User: Arg47 catches my eye on this target: a positive charge in the middle of a largely greasy helical surface. The target is an HTH iclR-type domain-containing protein from Sphingopyxis, and the binder is a nanobody. Here are the two chains I'm starting from.
Target: MFDPDREKPSADYLLRAMAIMKSMDAGANLISEISYATALPVTTVIRTAAILADDRIIKATLVGSDVELSFIRRGLPLQP
Starting nanobody: QVQLVETGGGLVQPGGSLKLSCAASGSIISHYLVGWYRQAPGKQRELVAYMITSGIMYSEDSVKGRFTISRDNAKNTVYLQMNSLKPEDTAVYYCNAYRTRYPFRDYWGQGTQVTVSS

Modelled complex:
């Protein structure tokens, strides 16, 4: 059973977001590959990715029958 | 506060179809990840599918190609279209809305029973 209160602290979000982005830099871009590489459950990867996408840091795209995460590129990016 | 109400469950024969609805009180258009979970008797609640963007759905392998999420923003409602239903799809289906802005929290509906049986 999911415990919705386990996701409260923003520090936990930051650690998960950093792990996901590090795995993407290393070439694990499908949600299942990221879950395997980070040892995070698929649901945790999806929820954290949704926060990152809402902040316009990453985007999700359909690749075949799977979902790939990628960084949003900008011309001369100033990343906050 | 978001409240979610599922409807559309029922008894259906194998190979049949059902469309579940999840009506939300309050906006779930922005800053919410929406999707569906299910729980069969004696099993843990499992993810069925999340709508990641308006055109992109992540789903478990067991339902790929058979289930589709859609959203009607005007009605603040999320749908799960279930086709080619199998007895193993029998479960209580729960709508989930996960807030993507701090504080990060879940909202769950009460569930709707789907029974696939001859």
């Amino acid at each position: 059973m999911f415990d919705p209160d386990r996701e409260k602290p923003s520090a936990d979000y930051l650690l998960r977001a950093m792990a996901i982005m590090k795995s993407m830099d290393a070439g694990a871009n499908l949600i299942s590959e990221i879950s395997y590489a980070t040892a995070l459950p698929v649901t945790t990867v999806i929820r954290t990715a949704a926060i990152l996408a809402d902040d316009r840091i990453i985007k999700a795209t359909l690749v075949g029958s799977d979902v790939e995460l990628s960084f949003i590129r900008r011309g001369l990016p100033l990343q906050p | 506060q978001v409240q979610l109400v599922e409807t559309g469950g029922g008894l259906v024969q194998p190979g049949g179809s059902l469309k579940l609805s999840c009506a939300a009180s309050g906006s779930i258009i922005s800053h919410y990840l929406v999707g569906w979970y299910r729980q069969a008797p004696g099993k843990q609640r499992e993810l069925v599918a999340y709508m990641i963007t308006s055109g992109i759905m992540y789903s478990e392998d067991s339902v790929k190609g058979r289930f589709t999420i859609s959203r009607d923003n005007a009605k603040n409602t999320v749908y799960l279209q279930m086709n080619s239903l199998k007895p193993e799809d029998t479960a209580v289906y729960y709508c989930n809305a996960y807030r993507t802005r701090y504080p990060f929290r879940d909202y769950w509906g009460q569930g709707t029973q789907v029974t696939v049986s001859s």
How does the nanobody meet that arginine?

Advisor: From several sides. In the starting model, the nanobody's Tyr37 and Tyr50 hydrogen-bond to target Arg47, Asp106 forms a salt bridge with it, and Leu33 and Tyr98 pack against it. Around it lie greasy target residues such as Ile46, Ile51 and Val67, with the acidic pair Asp54 and Asp55 nearby. Numbers simply count along each chain. Everything here is computed: a structure prediction model's interface score, not a lab assay, sorts the swaps into better and worse.

User: Let me begin in CDR2, with Y58Q. What does the tyrosine do, and can glutamine stand in?

Advisor: Tyr58 packs against target Ile31, Val42, Ile46 and Val67. The swap ranks worse, so the working design keeps its tyrosine. Gln58 holds on to Val67 alone. New polar contacts appear elsewhere, including a salt bridge from the binder's Lys64 to target Asp66, but the hydrogen bonds from Tyr37 and Tyr50 to Arg47 are lost. Probably a polar, non-aromatic side chain is a poor match for this greasy pocket.

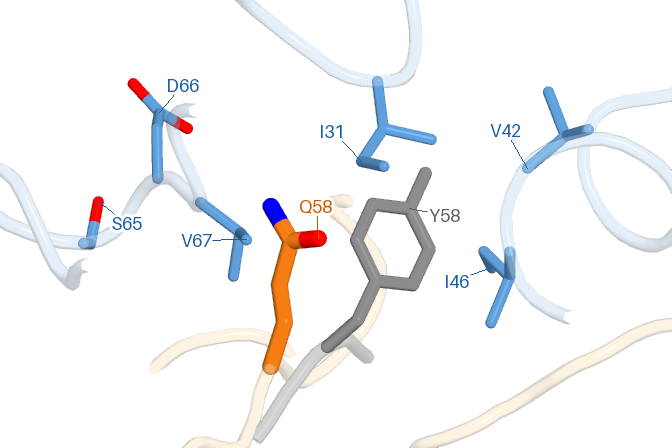
Y58Q, with the old side chain in gray, the new one in orange and target residues including Ile31, Val42, Ile46 and Val67 in blue. The close-ups each come from a single predicted structure, whose polar contacts are dashed; a bond that most other predictions lack is treated as absent in the text.

User: Now two CDR3 swaps together, Y98W and R101I. One trades aromatic for aromatic, the other removes a charge.

Advisor: Tyr98 packs on target Arg47 and Ile51, while Arg101 forms salt bridges with Asp54 and Asp55. The pair is predicted to be strongly damaging and is dropped. Trp98 still covers Arg47 and Ile51, but Ile101 only grazes Asp54, and Tyr37 loses its hydrogen bond to Arg47. Losing the positive charge beside two acids is a likely contributor, though the step can't separate the two swaps.

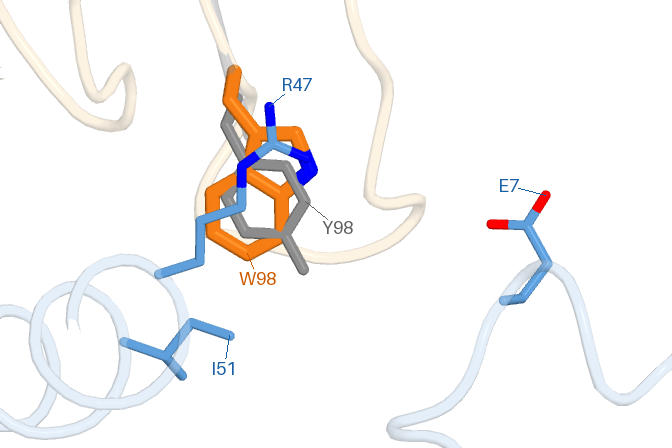
Y98W, drawn with target residues Glu7, Arg47 and Ile51.

User: What about Y98L by itself? Leucine is greasy too.

Advisor: The tyrosine's partners are the same, Arg47 and Ile51. Here the modelled interface deteriorates badly, and Tyr98 stays. The model no longer settles on a trustworthy placement, so there are no new contacts to interpret. A reasonable inference is that leucine, with neither an aromatic ring nor a hydroxyl, can't replace what tyrosine offers next to an arginine.

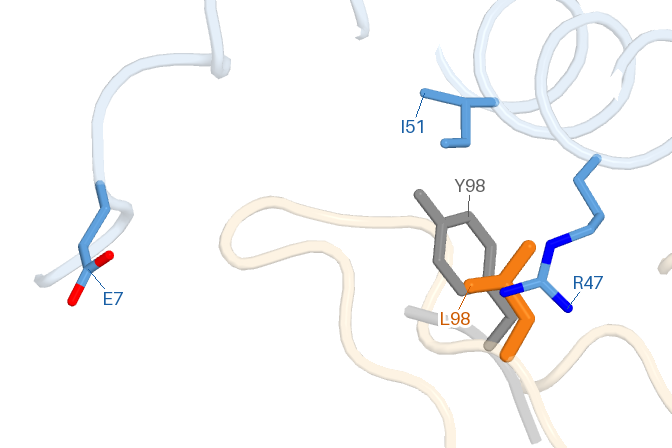
Y98L, drawn with target residues Glu7, Arg47 and Ile51.

User: Next, D106F, near the end of CDR3. An acid becomes a large aromatic.

Advisor: Asp106 packs on target Pro4 and makes the salt bridge with Arg47. Phenylalanine is heavily disfavored by the calculation, and the working design keeps the aspartate. No reliable pose emerges. The likely reason is charge: phenylalanine has none with which to answer Arg47.

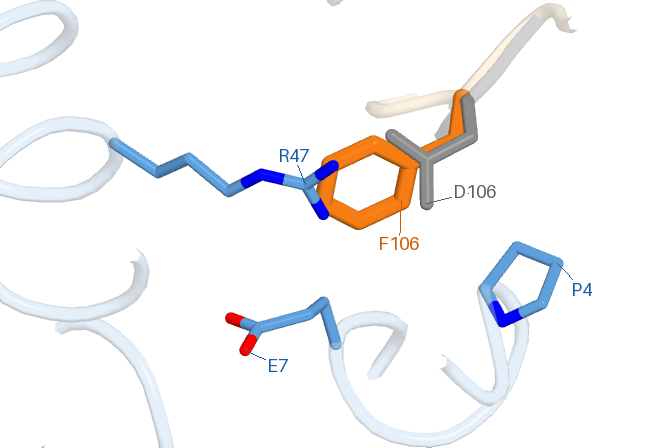
D106F, with the variant laid onto the earlier design's pose beside target residues Pro4, Glu7 and Arg47.

User: F104H keeps a ring but makes it more polar. What was the phenylalanine touching?

Advisor: Target Tyr13 and Ile51, from within CDR3. The histidine version is predicted to bind worse, so Phe104 remains. His104 actually reaches the same two residues, but Tyr37's hydrogen bond to Arg47 and Arg101's salt bridge with Asp55 disappear. Histidine's greater polarity may suit this greasy spot less well.

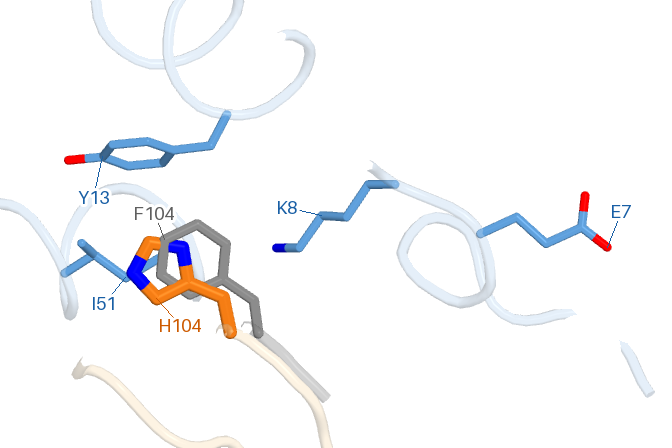
F104H, drawn with target residues Glu7, Lys8, Tyr13 and Ile51.

User: Then T100L, also in CDR3: a small polar residue gives way to a larger, greasy one.

Advisor: Thr100 packs on target Ala50, Ile51 and Asp54. With leucine there, the design ranks better, so Leu100 is carried forward. It touches the same three residues, so the contact list alone doesn't account for the gain. Plausibly, the bulkier hydrophobic side chain fills the space against Ala50 and Ile51 more fully.

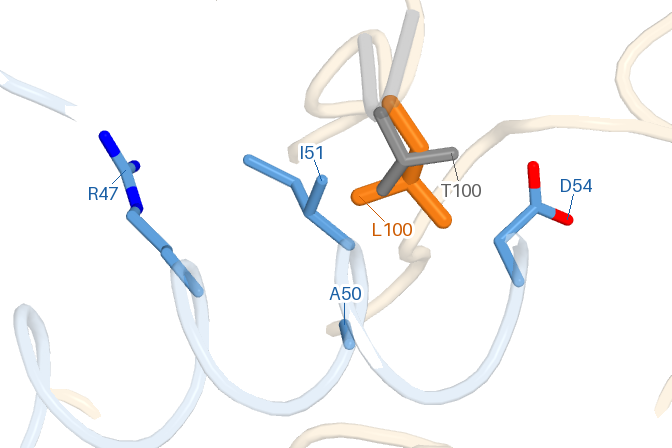
T100L, drawn with target residues Arg47, Ala50, Ile51 and Asp54.

User: With Leu100 in place, take M57L and F104I together. Both new residues are hydrophobic.

Advisor: Met57, in CDR2, makes only slight contact with target Leu62 and Val67; Phe104 still packs on Tyr13 and Ile51. The combination is predicted to be severely damaging, and neither swap is kept. The pose becomes unreliable. Loss of the aromatic ring at 104 is the more natural suspect, given how little Met57 touches, but nothing here isolates it.

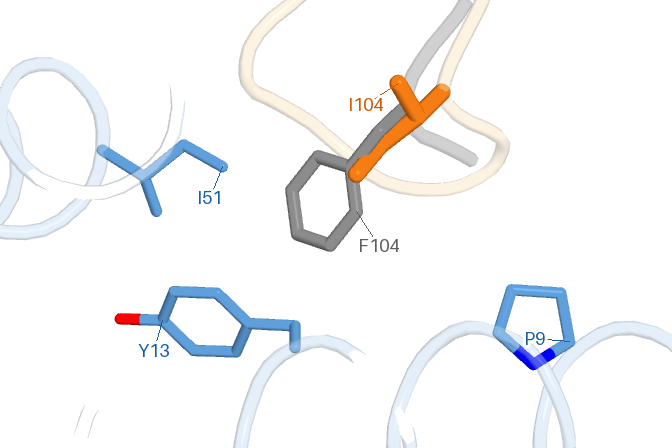
F104I, with the variant laid onto the earlier design's pose beside target residues Pro9, Tyr13 and Ile51.

User: R101N tests the arginine without a partner swap. Asparagine is polar but uncharged.

Advisor: In the working design, Arg101 pairs with both Asp54 and Asp55 of the target. Asparagine ranks far worse, and the arginine stays. The model offers no dependable placement for the variant. Since asparagine can't form a salt bridge with either acid, the missing positive charge is the likely explanation.

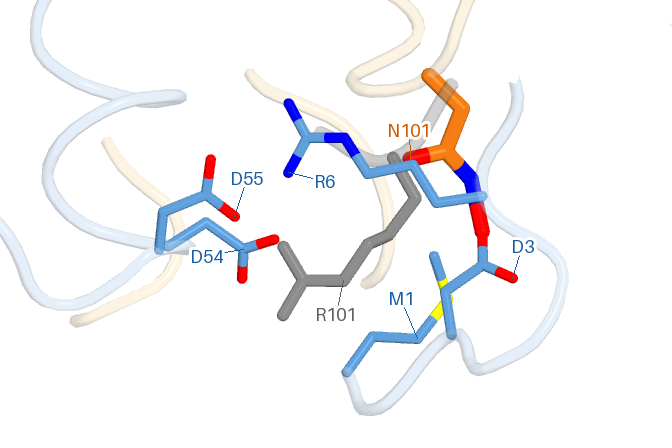
R101N, drawn with target residues Met1, Asp3, Arg6, Asp54 and Asp55.

User: Now L100I with Y102N. The first is a subtle change of shape, the second shrinks an aromatic to a small polar residue.

Advisor: Leu100 packs on Ala50, Ile51 and Asp54, while Tyr102 packs on target Pro9 and Ser10. Together the swaps cause a large predicted drop, so both positions revert. With no confident model of the complex, the contacts can't say which swap matters more. Isoleucine's branching close to the backbone may fit less well than leucine, but that is only a possibility.

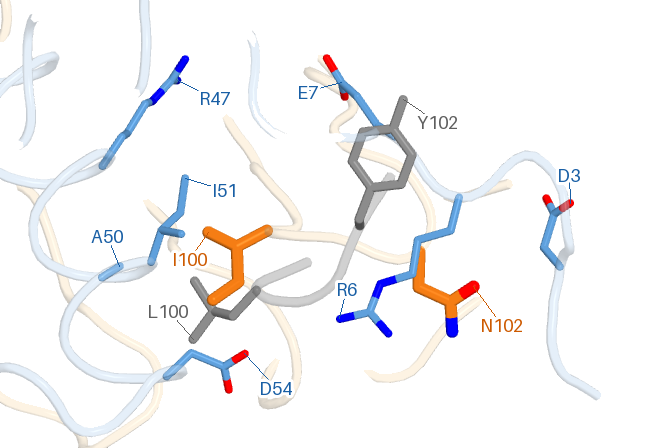
L100I and Y102N, drawn with target residues including Glu7, Arg47, Ala50, Ile51 and Asp54.

User: Back to CDR2 for G55I and I56L. What do those neighbors contribute?

Advisor: Gly55 has no steady contact with the target; Ile56 packs on Ala60, Thr61, Leu62 and Val67. As a pair, the swaps are strongly disfavored by the calculation and are not carried forward. Ile55 finds no steady contact either, and Leu56 lets go of Val67. Elsewhere, Asn96 gains a hydrogen bond to Arg47, but Ile52 stops packing on Ile46 and His31 on Asp54. These shifts fit a decline without fully explaining its size, and the two swaps remain entangled.

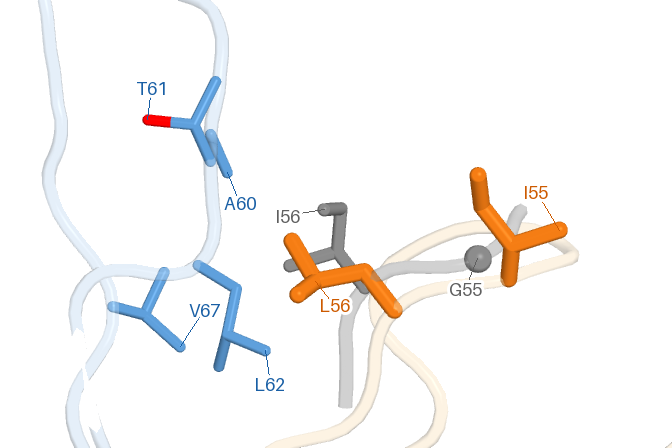
G55I and I56L, drawn with target residues Ala60, Thr61, Leu62 and Val67.

User: Try I56V with Y102P instead: a slight trim in CDR2 and a proline in CDR3.

Advisor: The old residues are Ile56, against Ala60, Thr61, Leu62 and Val67, and Tyr102, against Pro9 and Ser10. This pair is predicted to be advantageous, and both swaps enter the working design. Val56 keeps all four of the isoleucine's contacts, while Pro102 has no steady contact at all. The contacts therefore don't explain the gain. Proline's stiffness might help the loop hold its shape, but the credit can't be divided between the two.

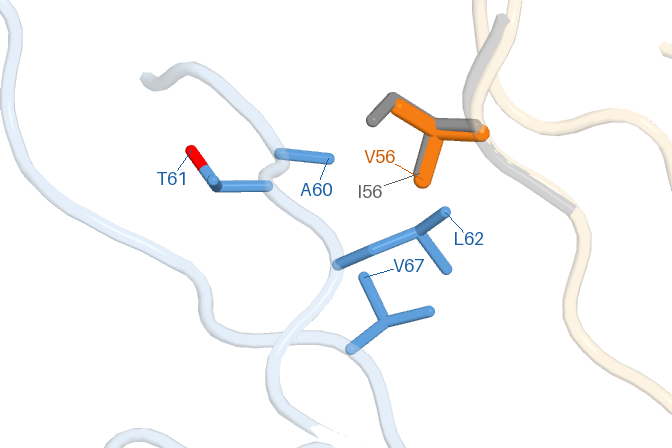
I56V, drawn with target residues Ala60, Thr61, Leu62 and Val67.

User: Y58I returns to the CDR2 tyrosine, this time with a greasy replacement. Does that suit the pocket?

Advisor: Tyr58 is still packed on Ile31, Val42, Ile46 and Val67. Isoleucine ranks far worse, and Tyr58 stays put. The predicted pose loses its reliability. Glutamine was also worse here, so greasiness alone seems not to be enough; the aromatic ring that both replacements lack is the likely common factor.

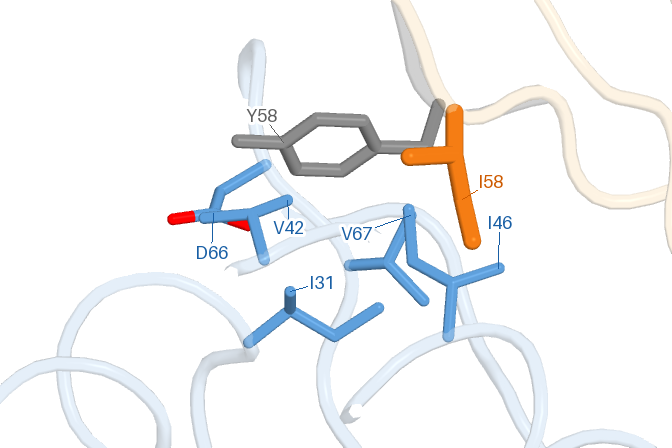
Y58I, with the variant laid onto the earlier design's pose beside target residues Ile31, Val42, Ile46, Asp66 and Val67.

User: In CDR1, H31R and L33W come together. Both side chains grow, and one gains a full charge.

Advisor: His31 packs on and hydrogen-bonds to target Asp54; Leu33 sits against Ile46, Arg47 and Ala50. With both swaps, the modelled interface collapses in the ranking, and the working design keeps the original pair. There is no reliable pose to inspect. Tryptophan may simply be too bulky for leucine's place, since an arginine near Asp54 looks reasonable on charge, but neither swap is tested alone.

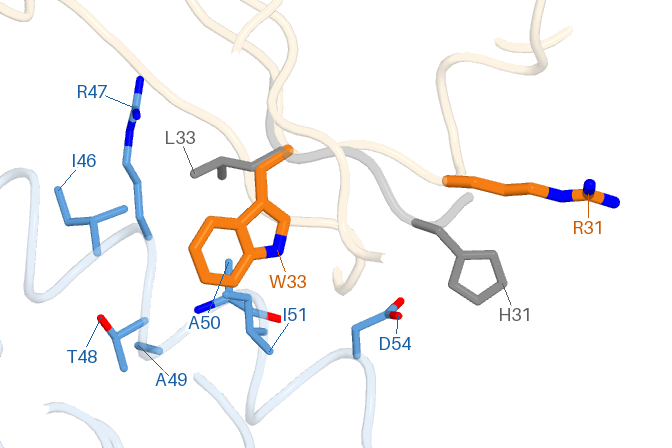
H31R and L33W, with the variant laid onto the earlier design's pose beside target residues including Ile46, Arg47, Ala50 and Asp54.

User: I52A and N96S next. Both make a side chain smaller.

Advisor: Ile52, in CDR2, packs on target Ile46 and Val67. Asn96, at the start of CDR3, merely brushes Arg47. The double swap is predicted to be highly damaging, so it is set aside. The model can't place it confidently. Alanine would give up much of isoleucine's greasy surface, which may hurt, but the serine could be responsible as well.

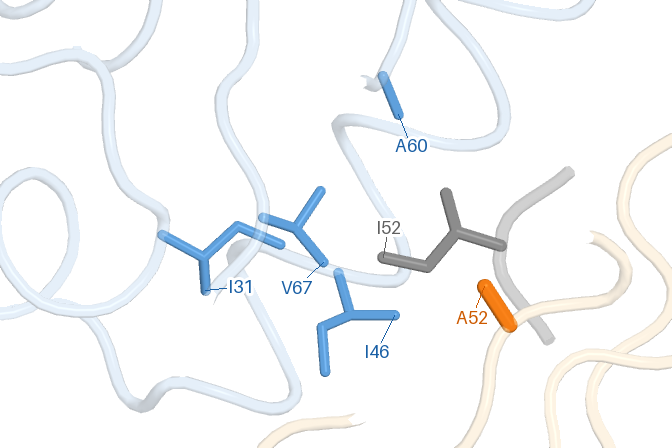
I52A, drawn with target residues Ile31, Ile46, Ala60 and Val67.

User: Then separate them: N96S alone, with Ile52 untouched.

Advisor: Asn96 has only that faint contact with Arg47. Even so, this single swap ranks far worse, and the asparagine is retained. Again the pose can't be trusted. So N96S is harmful enough alone, and what I52A adds remains unknown. The slight contact doesn't explain so large an effect; Asn96 may matter more to the binder's own loop than to the target.

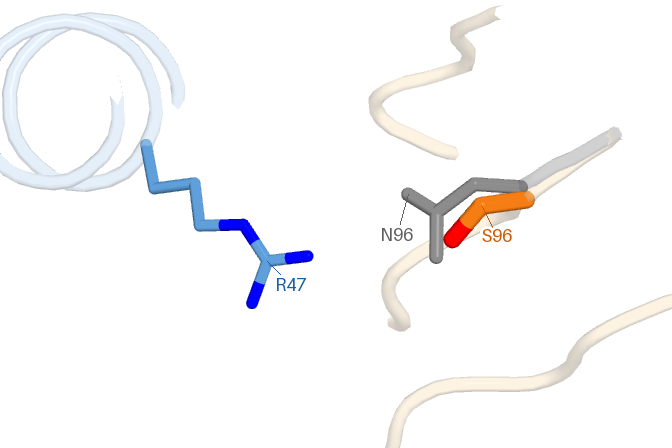
N96S, with the variant laid onto the earlier design's pose beside target residue Arg47.

User: R101K keeps the positive charge and changes its carrier. What happens?

Advisor: In the current model, Arg101 only lightly touches Asp54. Lysine is tolerated, ranking about level, so the working design simply keeps its arginine. Lys101 is modelled in salt bridges with both Asp54 and Asp55. Those extra contacts bring no predicted gain, but the result fits the idea that positive charge is what counts here.

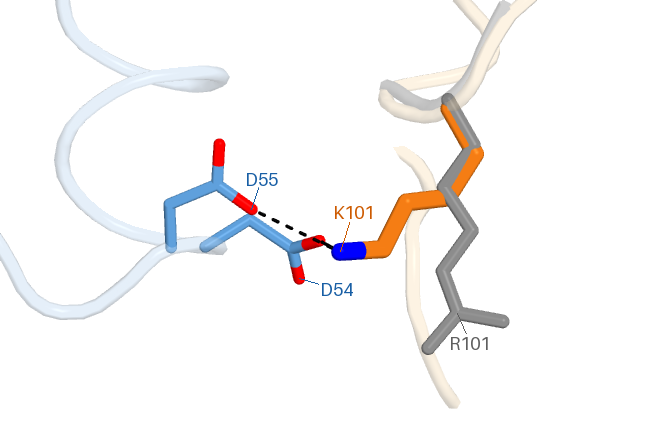
R101K, drawn with target residues Asp54 and Asp55.

User: Now T53I in CDR2 alongside F104L in CDR3. Both replacements are aliphatic.

Advisor: Thr53 makes slight contact with target Ala53 and Ala60, and Phe104 packs on Tyr13 and Ile51. The predictions put this pair far below the working design, which stays unchanged. No confident arrangement survives. Leucine lacks phenylalanine's ring, a plausible problem beside Tyr13, but T53I may share the blame.

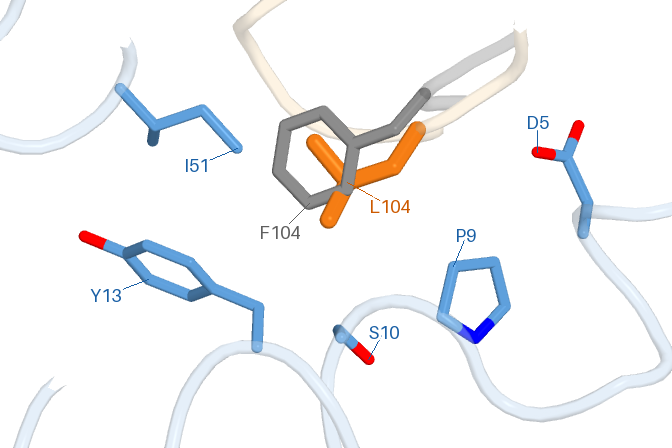
F104L, drawn with target residues Asp5, Pro9, Ser10, Tyr13 and Ile51.

User: What of Y50W in CDR2, a larger aromatic for a smaller one?

Advisor: Tyr50 packs on target Ile46 and hydrogen-bonds to Arg47. The tryptophan is predicted to bind much worse, so Tyr50 is kept. Trp50 covers Ile46 and adds Val67, and Asn96 picks up a hydrogen bond to Arg47. Yet the hydrogen bonds from positions 50 and 37 to Arg47 both vanish, and Leu47 of the binder no longer packs on Thr43. Extra greasy contact apparently doesn't make up for the lost tyrosine hydroxyl and the disturbance around it.

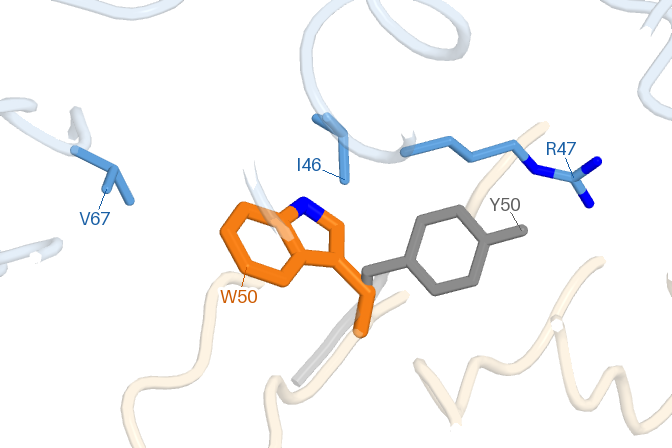
Y50W, drawn with target residues Ile46, Arg47 and Val67.

User: And L33F with F104L? One position gains a ring while the other loses it.

Advisor: Leu33 packs on Ile46, Arg47 and Ala50, and Phe104 on Tyr13 and Ile51. This exchange is strongly disfavored, and both original residues remain. The model gives no pose worth reading. Phenylalanine may be too large where Leu33 sits, and the ring is missed at 104, but the pair can't tell these apart.

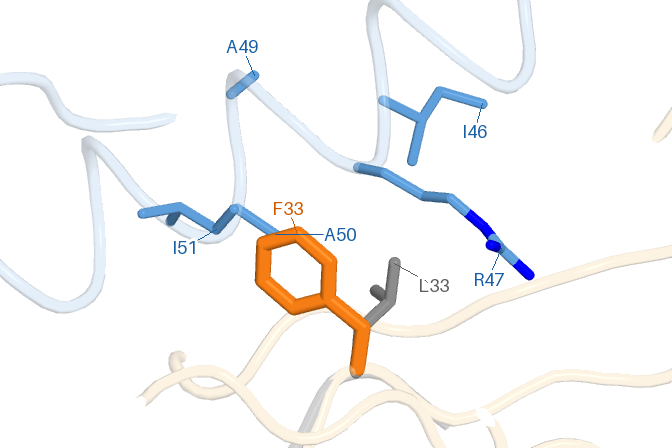
L33F, with the variant laid onto the earlier design's pose beside target residues Ile46, Arg47, Ala49, Ala50 and Ile51.

User: So where does the working design end up?

Advisor: It is the overall best of the series, predicted to bind better than the start, and it differs by three swaps: T100L, I56V and Y102P.
Final nanobody: QVQLVETGGGLVQPGGSLKLSCAASGSIISHYLVGWYRQAPGKQRELVAYMITSGVMYSEDSVKGRFTISRDNAKNTVYLQMNSLKPEDTAVYYCNAYRLRPPFRDYWGQGTQVTVSS

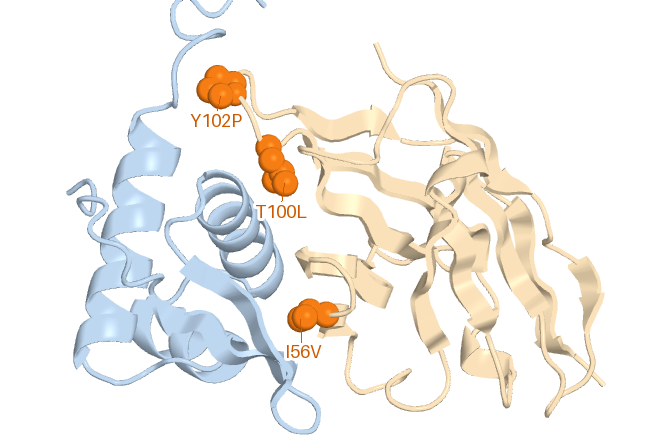
The whole final complex, with the target in pale blue, the binder in pale orange and the side chains that differ from the start as orange spheres.

User: What, then, does this target want from a binder?

Advisor: The predictions favor a polar and acidic grip on target Arg47, set within snug greasy packing. On the binder, Asp106 supplies the negative charge, and Tyr50 and Tyr37 the hydrogen bonds. Phenylalanine at 106 and tryptophan at 50 both rank far worse; position 37 is never varied. Tyr98 also belongs beside Arg47: leucine fails there, while tryptophan is tried only together with the loss of Arg101.

For the greasy surface, position 58 favors tyrosine over both glutamine and isoleucine. Position 104 favors phenylalanine: histidine is worse, and isoleucine and leucine appear only in losing pairs. Leucine beats threonine at 100, against Ala50 and Ile51. Valine at 56 keeps the packing on Ala60 through Val67, although its gain is shared with Pro102. Leu33 and Ile52 look well suited, but their replacements are never tested alone.

Facing Asp54 and Asp55, position 101 wants a positive charge: lysine matches arginine, while asparagine fails. The main things to avoid are removing charges that face opposite charges, replacing key aromatic rings with aliphatic side chains, and assuming that a bigger side chain is a better one. Asn96 adds a caution: a residue that hardly meets the target can still be costly to change.